Researcher: The target is transcription elongation factor NusA from a Candidatus Aenigmatarchaeota archaeon: MKTPICSICLGSDILCKACKTKLDNGLISNSDVNISRIVYDLSKEIKSLDKVTIEKIIETDNFVVIICGKGDTPNMIGKGGIVVKKLSKIIKKNVKIVEKADNMKDFAQKLFYPLHVLGINIVYKPEGDAYKIVLAHRKVPIEKSLVDVLKIVFGKEVIIDYHEKDSGG

The starting design is a 65-residue minibinder: SIDLEAMSEEELEALLERIDATLDRIGEEAEKYPGEEAQKILAALAMQNLELYFRAKGYLEKKRQ

The predicted pose of the binder on its target:
Amino acid sequence: MKTPICSICLGSDILCKACKTKLDNGLISNSDVNISRIVYDLSKEIKSLDKVTIEKIIETDNFVVIICGKGDTPNMIGKGGIVVKKLSKIIKKNVKIVEKADNMKDFAQKLFYPLHVLGINIVYKPEGDAYKIVLAHRKVPIEKSLVDVLKIVFGKEVIIDYHEKDSGG
Amino acid sequence: SIDLEAMSEEELEALLERIDATLDRIGEEAEKYPGEEAQKILAALAMQNLELYFRAKGYLEKKRQ
């Protein structure tokens, strides 16, 4: 298992100097440390987790996104979702698994699946630029937590827009 | 789409049980079809059902408060 913290720190209650420095400098978060250790502990009973990579943890008030390595989503979700159910019970937050993305549109598409992302546009504003995410389907309310994840990952403000197509006729 | 907010406590409990049964069936299919493409499809389906489960559970907890 590869995570934002080293293998020694996964099995320890303290961080080594290198991992502590990353945390102090903001390169990793407390969520990266805490959630990686929870997944590591779960890997002792669920072998599908042995070879996964955890790239980053994004934690909001009610929601945790675990960004994993390419091809790792089946092992991180588990058969019938067993890993996600167990993680959600331990963390006491809803959990979503998202594969590492090649670019911002790819990440948004993975995050909003099965909703289709038509594109990402830059909106130029006096107070600062924002990213507009254009969704193809009829409006299903998007949880604020998913928008907050995009803001964290993109480092910018995010606007959700919908392009509704006539599907009834 | 499903209006979870309008559902009663009993309806939400029944929905959670149905989703659990669906997740169990997805798990059985994942054991039956070990190919990489099937695993990706079944994992995505499991995650979609878990997202519905989480939303339904949230509404149920609000009604019990």

Where do they meet?

Modeller: Two binder helices cover a target patch that includes Pro74, Ile77, Val84 and a glycine-rich loop, bordered by Lys79, Lys85 and Lys96, with Tyr113 and Pro114 to one side. Every structure and binding outcome here is computed, not measured.

Researcher: The binder's Glu51 forms a salt bridge with target Lys96, and its Phe54 rests against Val84, Ser88 and Asn94. How do Glu51 to Asn and Phe54 to Leu together affect the favourability of binding?

Modeller: It is predicted to fall sharply, with no reliable pose. Losing the charge pair, the aromatic ring or both could be responsible.

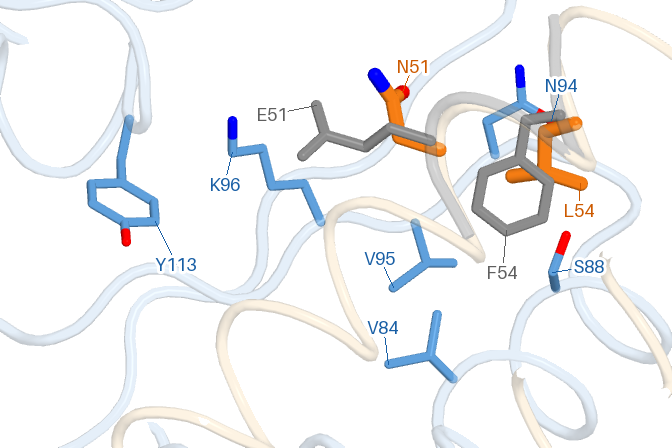
Glu51 to Asn and Phe54 to Leu, overlaid on the earlier pose near target Val84 and Lys96, with old side chains gray, new ones orange and target residues blue. Here and below, any dashes link polar atoms that lie close in one sampled model; the text follows the consensus of the predictions, so the two can differ.

Researcher: Binder Gly27 grazes target Lys79 and Gly80, while Glu31 lies against Lys79. True or false: Gly27 to Thr with Glu31 to Gln would boost affinity.

Modeller: False; predicted affinity drops steeply, and the binder's placement becomes uncertain. Threonine may crowd the loop, or the lost charge may matter.

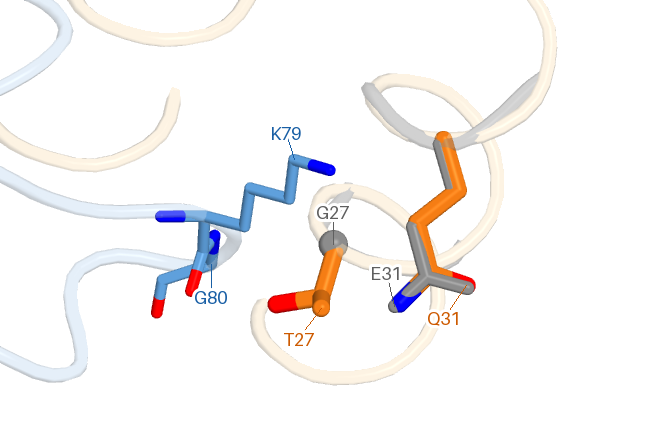
Gly27 to Thr and Glu31 to Gln, overlaid on the earlier pose beside target Lys79 and Gly80.

Researcher: Binder Met47 nestles against target Ile77, Val84 and Lys96; Tyr33 makes no lasting contact. Where does Tyr33 to Asn with Met47 to Tyr rank?

Modeller: Far below the start in predicted binding, without a dependable pose. A rigid ring may not fit where flexible methionine does, though the Tyr33 mutation could contribute.

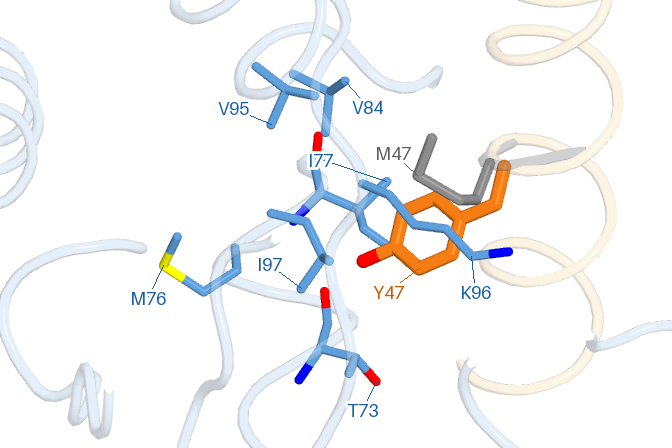
Met47 to Tyr, overlaid on the earlier pose among target Ile77, Val84 and Lys96.

Researcher: Binder Leu23 covers target Gly80, and Lys40 brushes Pro74. Is Leu23 to Ile with Lys40 to Leu bad news for binding?

Modeller: Yes, predicted binding suffers badly, and no clear pose emerges. Isoleucine branches nearer the backbone and might fit the loop poorly, but neither mutation is tested alone.

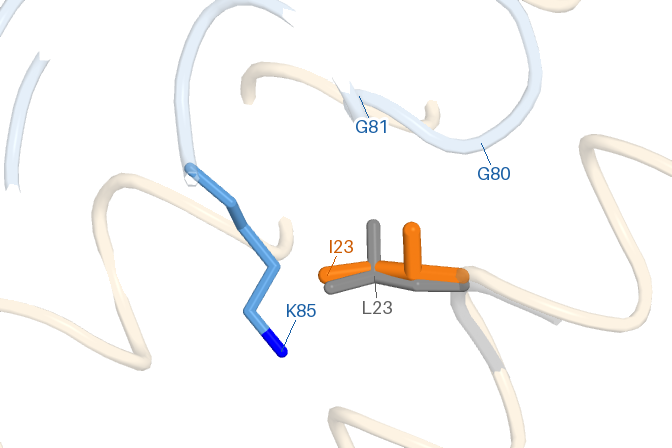
Leu23 to Ile, overlaid on the earlier pose near target Gly80 and Lys85.

Researcher: Binder Glu31 leans on target Lys79, and Gln48 on Tyr113 and Pro114. What do Glu31 to Asp and Gln48 to Thr do to binding?

Modeller: It is predicted to strengthen, making this the best design so far, and both mutations carry forward. Asp31 forms a salt bridge with Lys79, while Thr48 only skims Tyr113 and Pro114. The charge pair may outweigh the lost packing, but the credit cannot be divided.

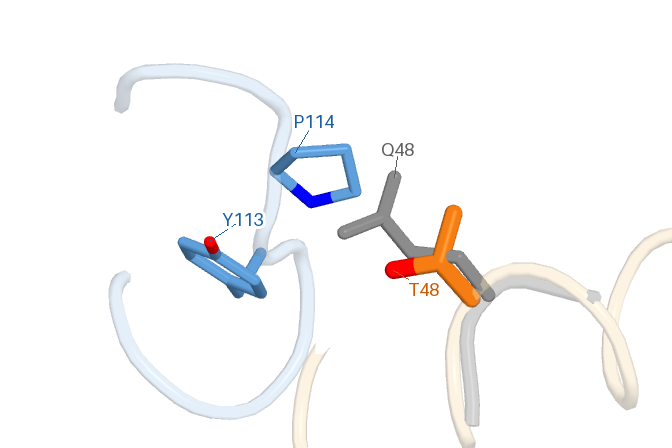
Gln48 to Thr beside target Tyr113 and Pro114.

Researcher: Binder Leu50 sits on target Gly81, Val84 and Lys85, beside Glu51's bridge to Lys96. True or false: Leu50 to Ala with Glu51 to Arg would raise affinity.

Modeller: False; computed affinity falls a long way, with no trustworthy pose. Alanine probably leaves a gap, and arginine may repel Lys96.

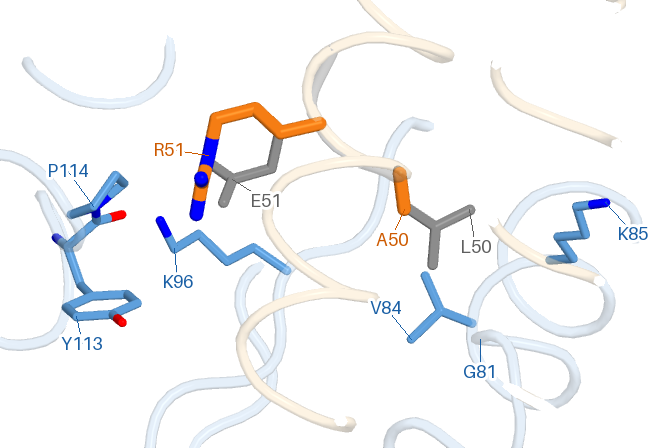
Leu50 to Ala and Glu51 to Arg, overlaid on the earlier pose near target Val84 and Lys96.

Researcher: How does changing only that partner of Lys96, Glu51 to Ala, rank against the best design so far?

Modeller: Far below it in predicted binding. Ala51 has no stable contact, and binder Ala30, Ala43 and Ala46 lose their contacts with target Lys79, Ile77 and Gly80, respectively. The salt bridge seems to help position the wider interface.

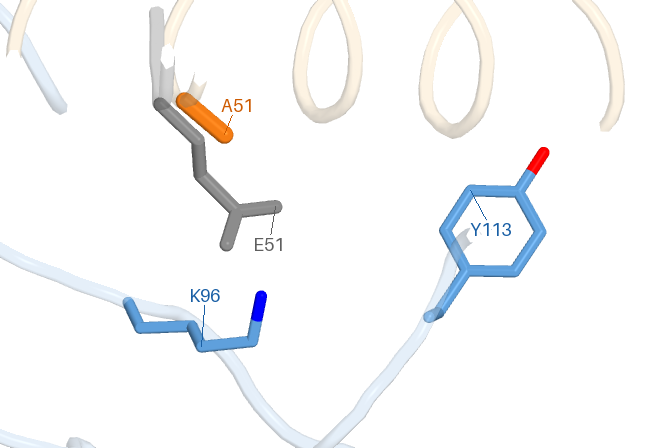
Glu51 to Ala near target Lys96 and Tyr113.

Researcher: Binder Thr48 just reaches target Tyr113 and Pro114. Frankly, is Thr48 to Met bad news?

Modeller: No, good news: predicted binding rises, and Met48 is kept. It packs against both residues, probably because a long, nonpolar side chain suits their rings better than short, polar threonine.

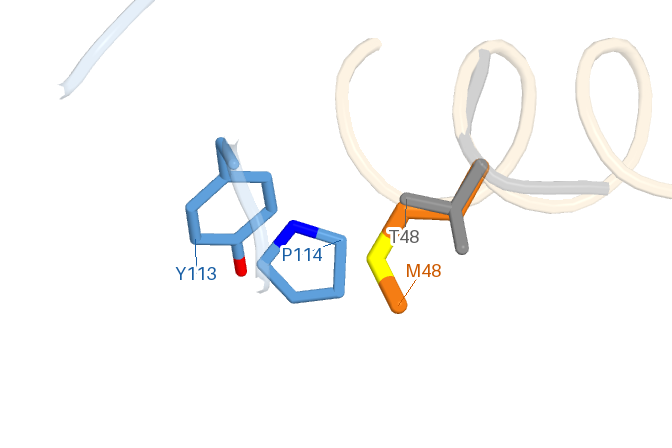
Thr48 to Met beside target Tyr113 and Pro114.

Researcher: Binder Lys40 lightly touches target Pro74, and Leu50 covers Gly81, Val84 and Lys85. How does binding respond to Lys40 to Ala with Leu50 to Lys?

Modeller: It is predicted to become much less favourable, and the pose is unresolved. A positive charge beside Val84 and Lys85 is a plausible cause, though this pair cannot establish that.

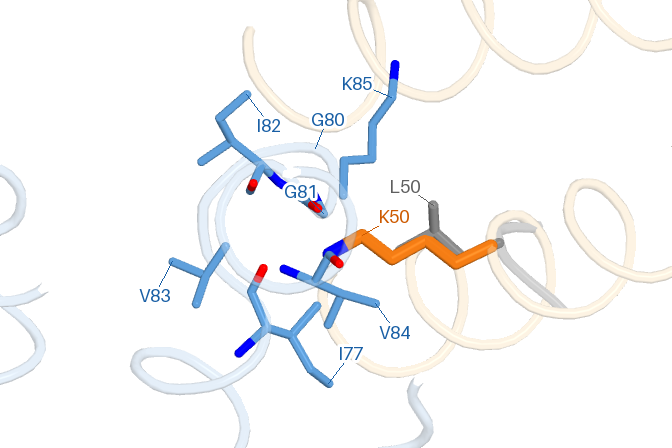
Leu50 to Lys, overlaid on the earlier pose near target Gly81, Val84 and Lys85.

Researcher: Binder Ala30 now only grazes target Lys79, and Leu52 has no regular target partner. True or false: Ala30 to Gln with Leu52 to Phe would increase affinity.

Modeller: True, predicted affinity goes up, and both join the best design so far. Gln30 hydrogen-bonds to the backbone of target Gly80, although binder Ala43 and Ala46 lose their packing against Ile77 and Gly80. Glycine leaves its backbone accessible, so that bond may explain the gain. Phe52 makes no persistent target contact but could help indirectly.

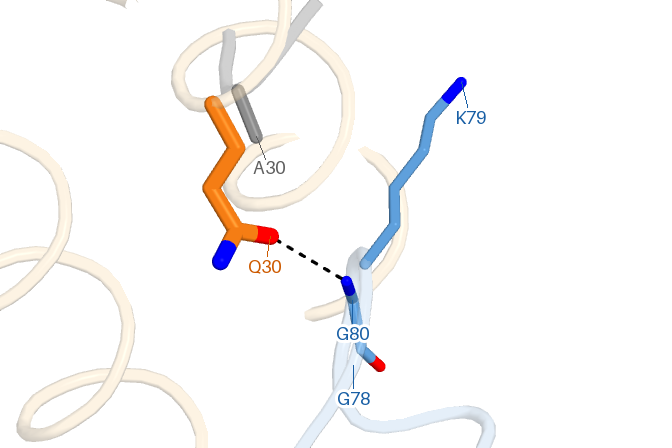
Ala30 to Gln beside target Gly78, Lys79 and Gly80.

Researcher: Take binder Leu50, over target Val84, and Glu51, paired with Lys96. Where does Leu50 to Lys with Glu51 to Tyr rank?

Modeller: Far below the best design so far in predicted binding, with no convincing pose. It probably gives up a hydrophobic anchor and a charge pair at once.

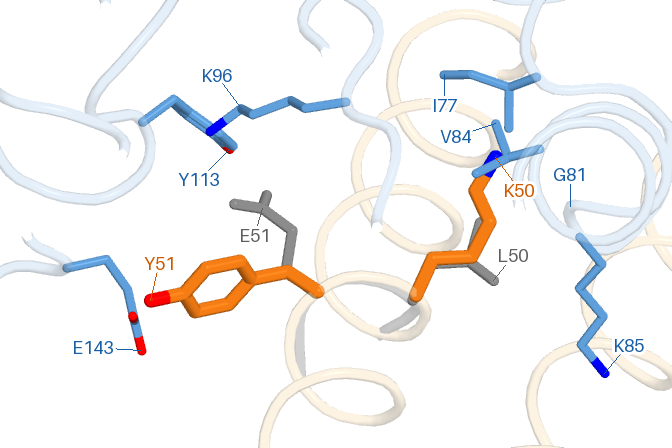
Leu50 to Lys and Glu51 to Tyr, overlaid on the earlier pose near target Val84 and Lys96.

Researcher: Binder Leu23 meets target Gly80, and Ala43 meets Pro74. Does Leu23 to Met with Ala43 to Thr hurt?

Modeller: Yes, modelled binding suffers greatly. Met23 lies against Lys85 instead, and Thr43 touches Thr73, Pro74 and Ile77. Binder Met47 trades Val84 and Lys96 for Thr73 and Tyr113, suggesting that the new side chains push the helix out of position.

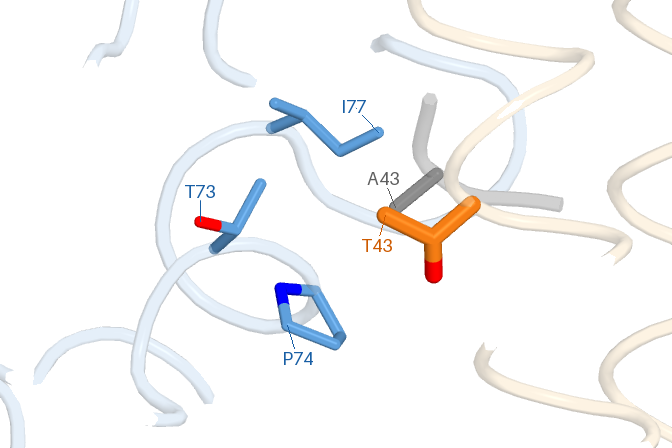
Ala43 to Thr among target Thr73, Pro74 and Ile77.

Researcher: Binder Phe54 contacts target Val84, Ser88 and Asn94, and Arg55 now forms a salt bridge with Glu143. How do Phe54 to His and Arg55 to Phe affect binding?

Modeller: It is predicted to weaken. His54 touches and hydrogen-bonds to Asn94 but leaves Val84 and Ser88, while Phe55 merely brushes target Pro141. The hydrogen bond apparently cannot repay the lost packing and salt bridge.

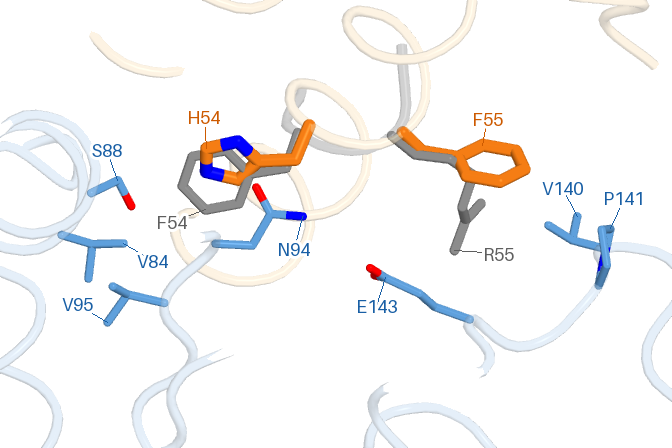
Phe54 to His and Arg55 to Phe near target Val84, Asn94, Pro141 and Glu143.

Researcher: True or false: Leu50 to Lys alone, at the contact with target Gly81, Val84 and Lys85, would boost affinity.

Modeller: False; expected affinity drops heavily. Lys50 still touches Val84 and Lys85 and hydrogen-bonds to Ser88, Asn94 and the Val95 backbone, but binder Met47 and Phe54 both lose Val84. The charged side chain likely disrupts a hydrophobic cluster that polar contacts cannot replace.

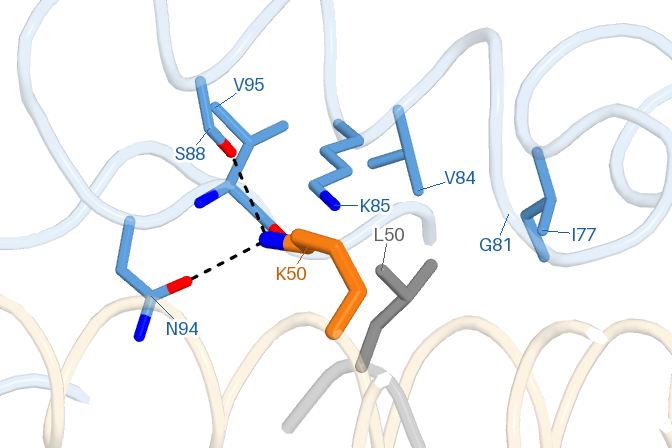
Leu50 to Lys among target Val84, Ser88, Asn94 and Val95.

Researcher: Binder Asp20 and Glu51 form salt bridges with target Lys85 and Lys96, respectively. How does Asp20 to Ser with Glu51 to Lys rank?

Modeller: Far below the best design so far in computed binding. Ser20 hardly reaches Lys85, and Lys51 finds no steady partner. Both bridges are gone, which fits the idea that this lysine-rich surface prefers acidic partners.

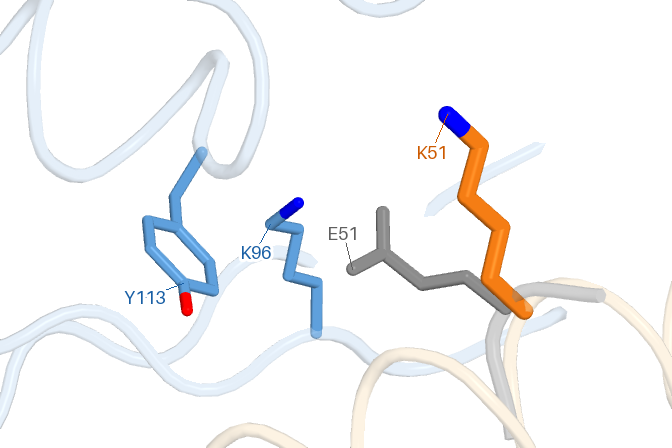
Glu51 to Lys near target Lys96 and Tyr113.

Researcher: Binder Gln39 and Ala43 both rest on target Pro74. Is Gln39 to Met with Ala43 to Phe bad news?

Modeller: Yes, predicted binding is much weaker. Met39 loses contact, Phe43 presses against Thr73, Pro74 and Ile77, and binder Met47 leaves Val84, Lys96 and Ile97. As with threonine, bulk at position 43 may displace the helix, though both designs carry a second mutation.

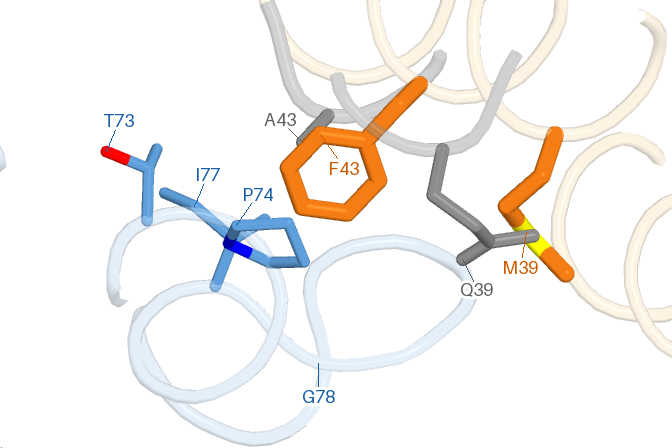
Gln39 to Met and Ala43 to Phe near target Thr73, Pro74 and Ile77.

Researcher: Binder Asp31 lies against target Lys79 and pairs with its charge. What does the reversal, Asp31 to Glu, do to binding?

Modeller: It is predicted to stay about level, so Asp31 remains. Glu31 keeps both the packing and the salt bridge, suggesting that either acid serves in this design.

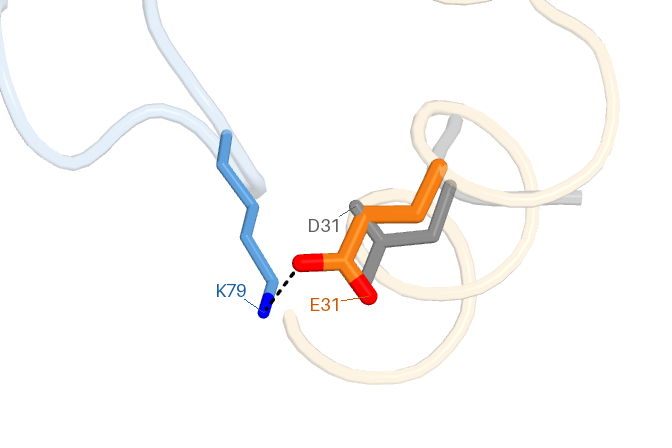
Asp31 to Glu beside target Lys79.

Researcher: Binder Ala46 makes glancing contact with target Ile77 and Gly81. True or false: Ala46 to Gly would improve affinity.

Modeller: False; predicted affinity goes down. Gly46 holds no contact, although binder Gln30 gains packing against Lys79. Glycine may loosen the helix as well as leave a small gap.

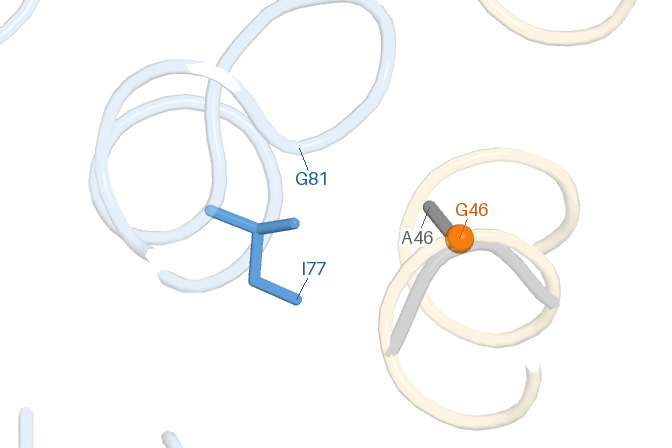
Ala46 to Gly near target Ile77 and Gly81.

Researcher: Which design is best overall?

Modeller: The one carrying Ala30 to Gln, Glu31 to Asp, Gln48 to Met and Leu52 to Phe. It is predicted to bind far better than the start, with a confidently modelled interface. Its sequence is: SIDLEAMSEEELEALLERIDATLDRIGEEQDKYPGEEAQKILAALAMMNLEFYFRAKGYLEKKRQ

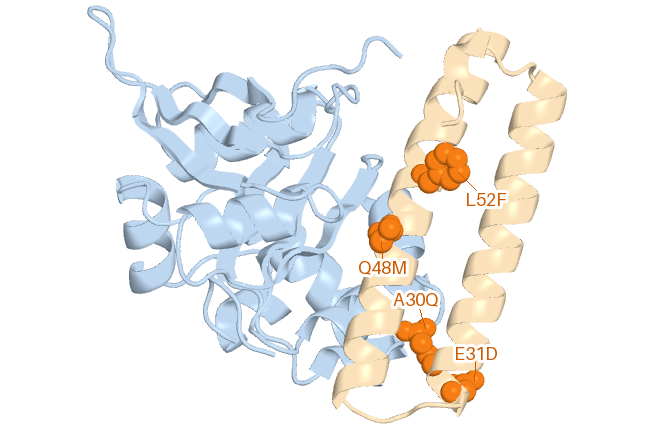
The final complex, with the target pale blue, the binder pale orange and side chains that differ from the start as orange spheres.

Researcher: What does this target want from a binder?

Modeller: The predictions favour a hydrophobic centre of binder Met47, Leu50 and Phe54 around target Val84, plus a long nonpolar side chain at position 48 against Tyr113 and Pro114. Around these, they favour acids facing the target's lysines: Glu51 for Lys96, Asp20 for Lys85, and Asp or Glu at 31 for Lys79. Single mutations support Met48, Leu50 and Glu51 most directly. Gln30's bond to the Gly80 backbone and Arg55's bridge to Glu143 look useful, but, like Asp20, Met47 and Phe54, are judged only through paired mutations.

The predictions also favour keeping alanine at binder positions 43 and 46. They argue against lysine at 50, removing or reversing the charge at 51, glycine at 46 and, less certainly, added bulk at 27, 43 or 47. New contacts appear to be worth little when they pull the hydrophobic centre away from Val84.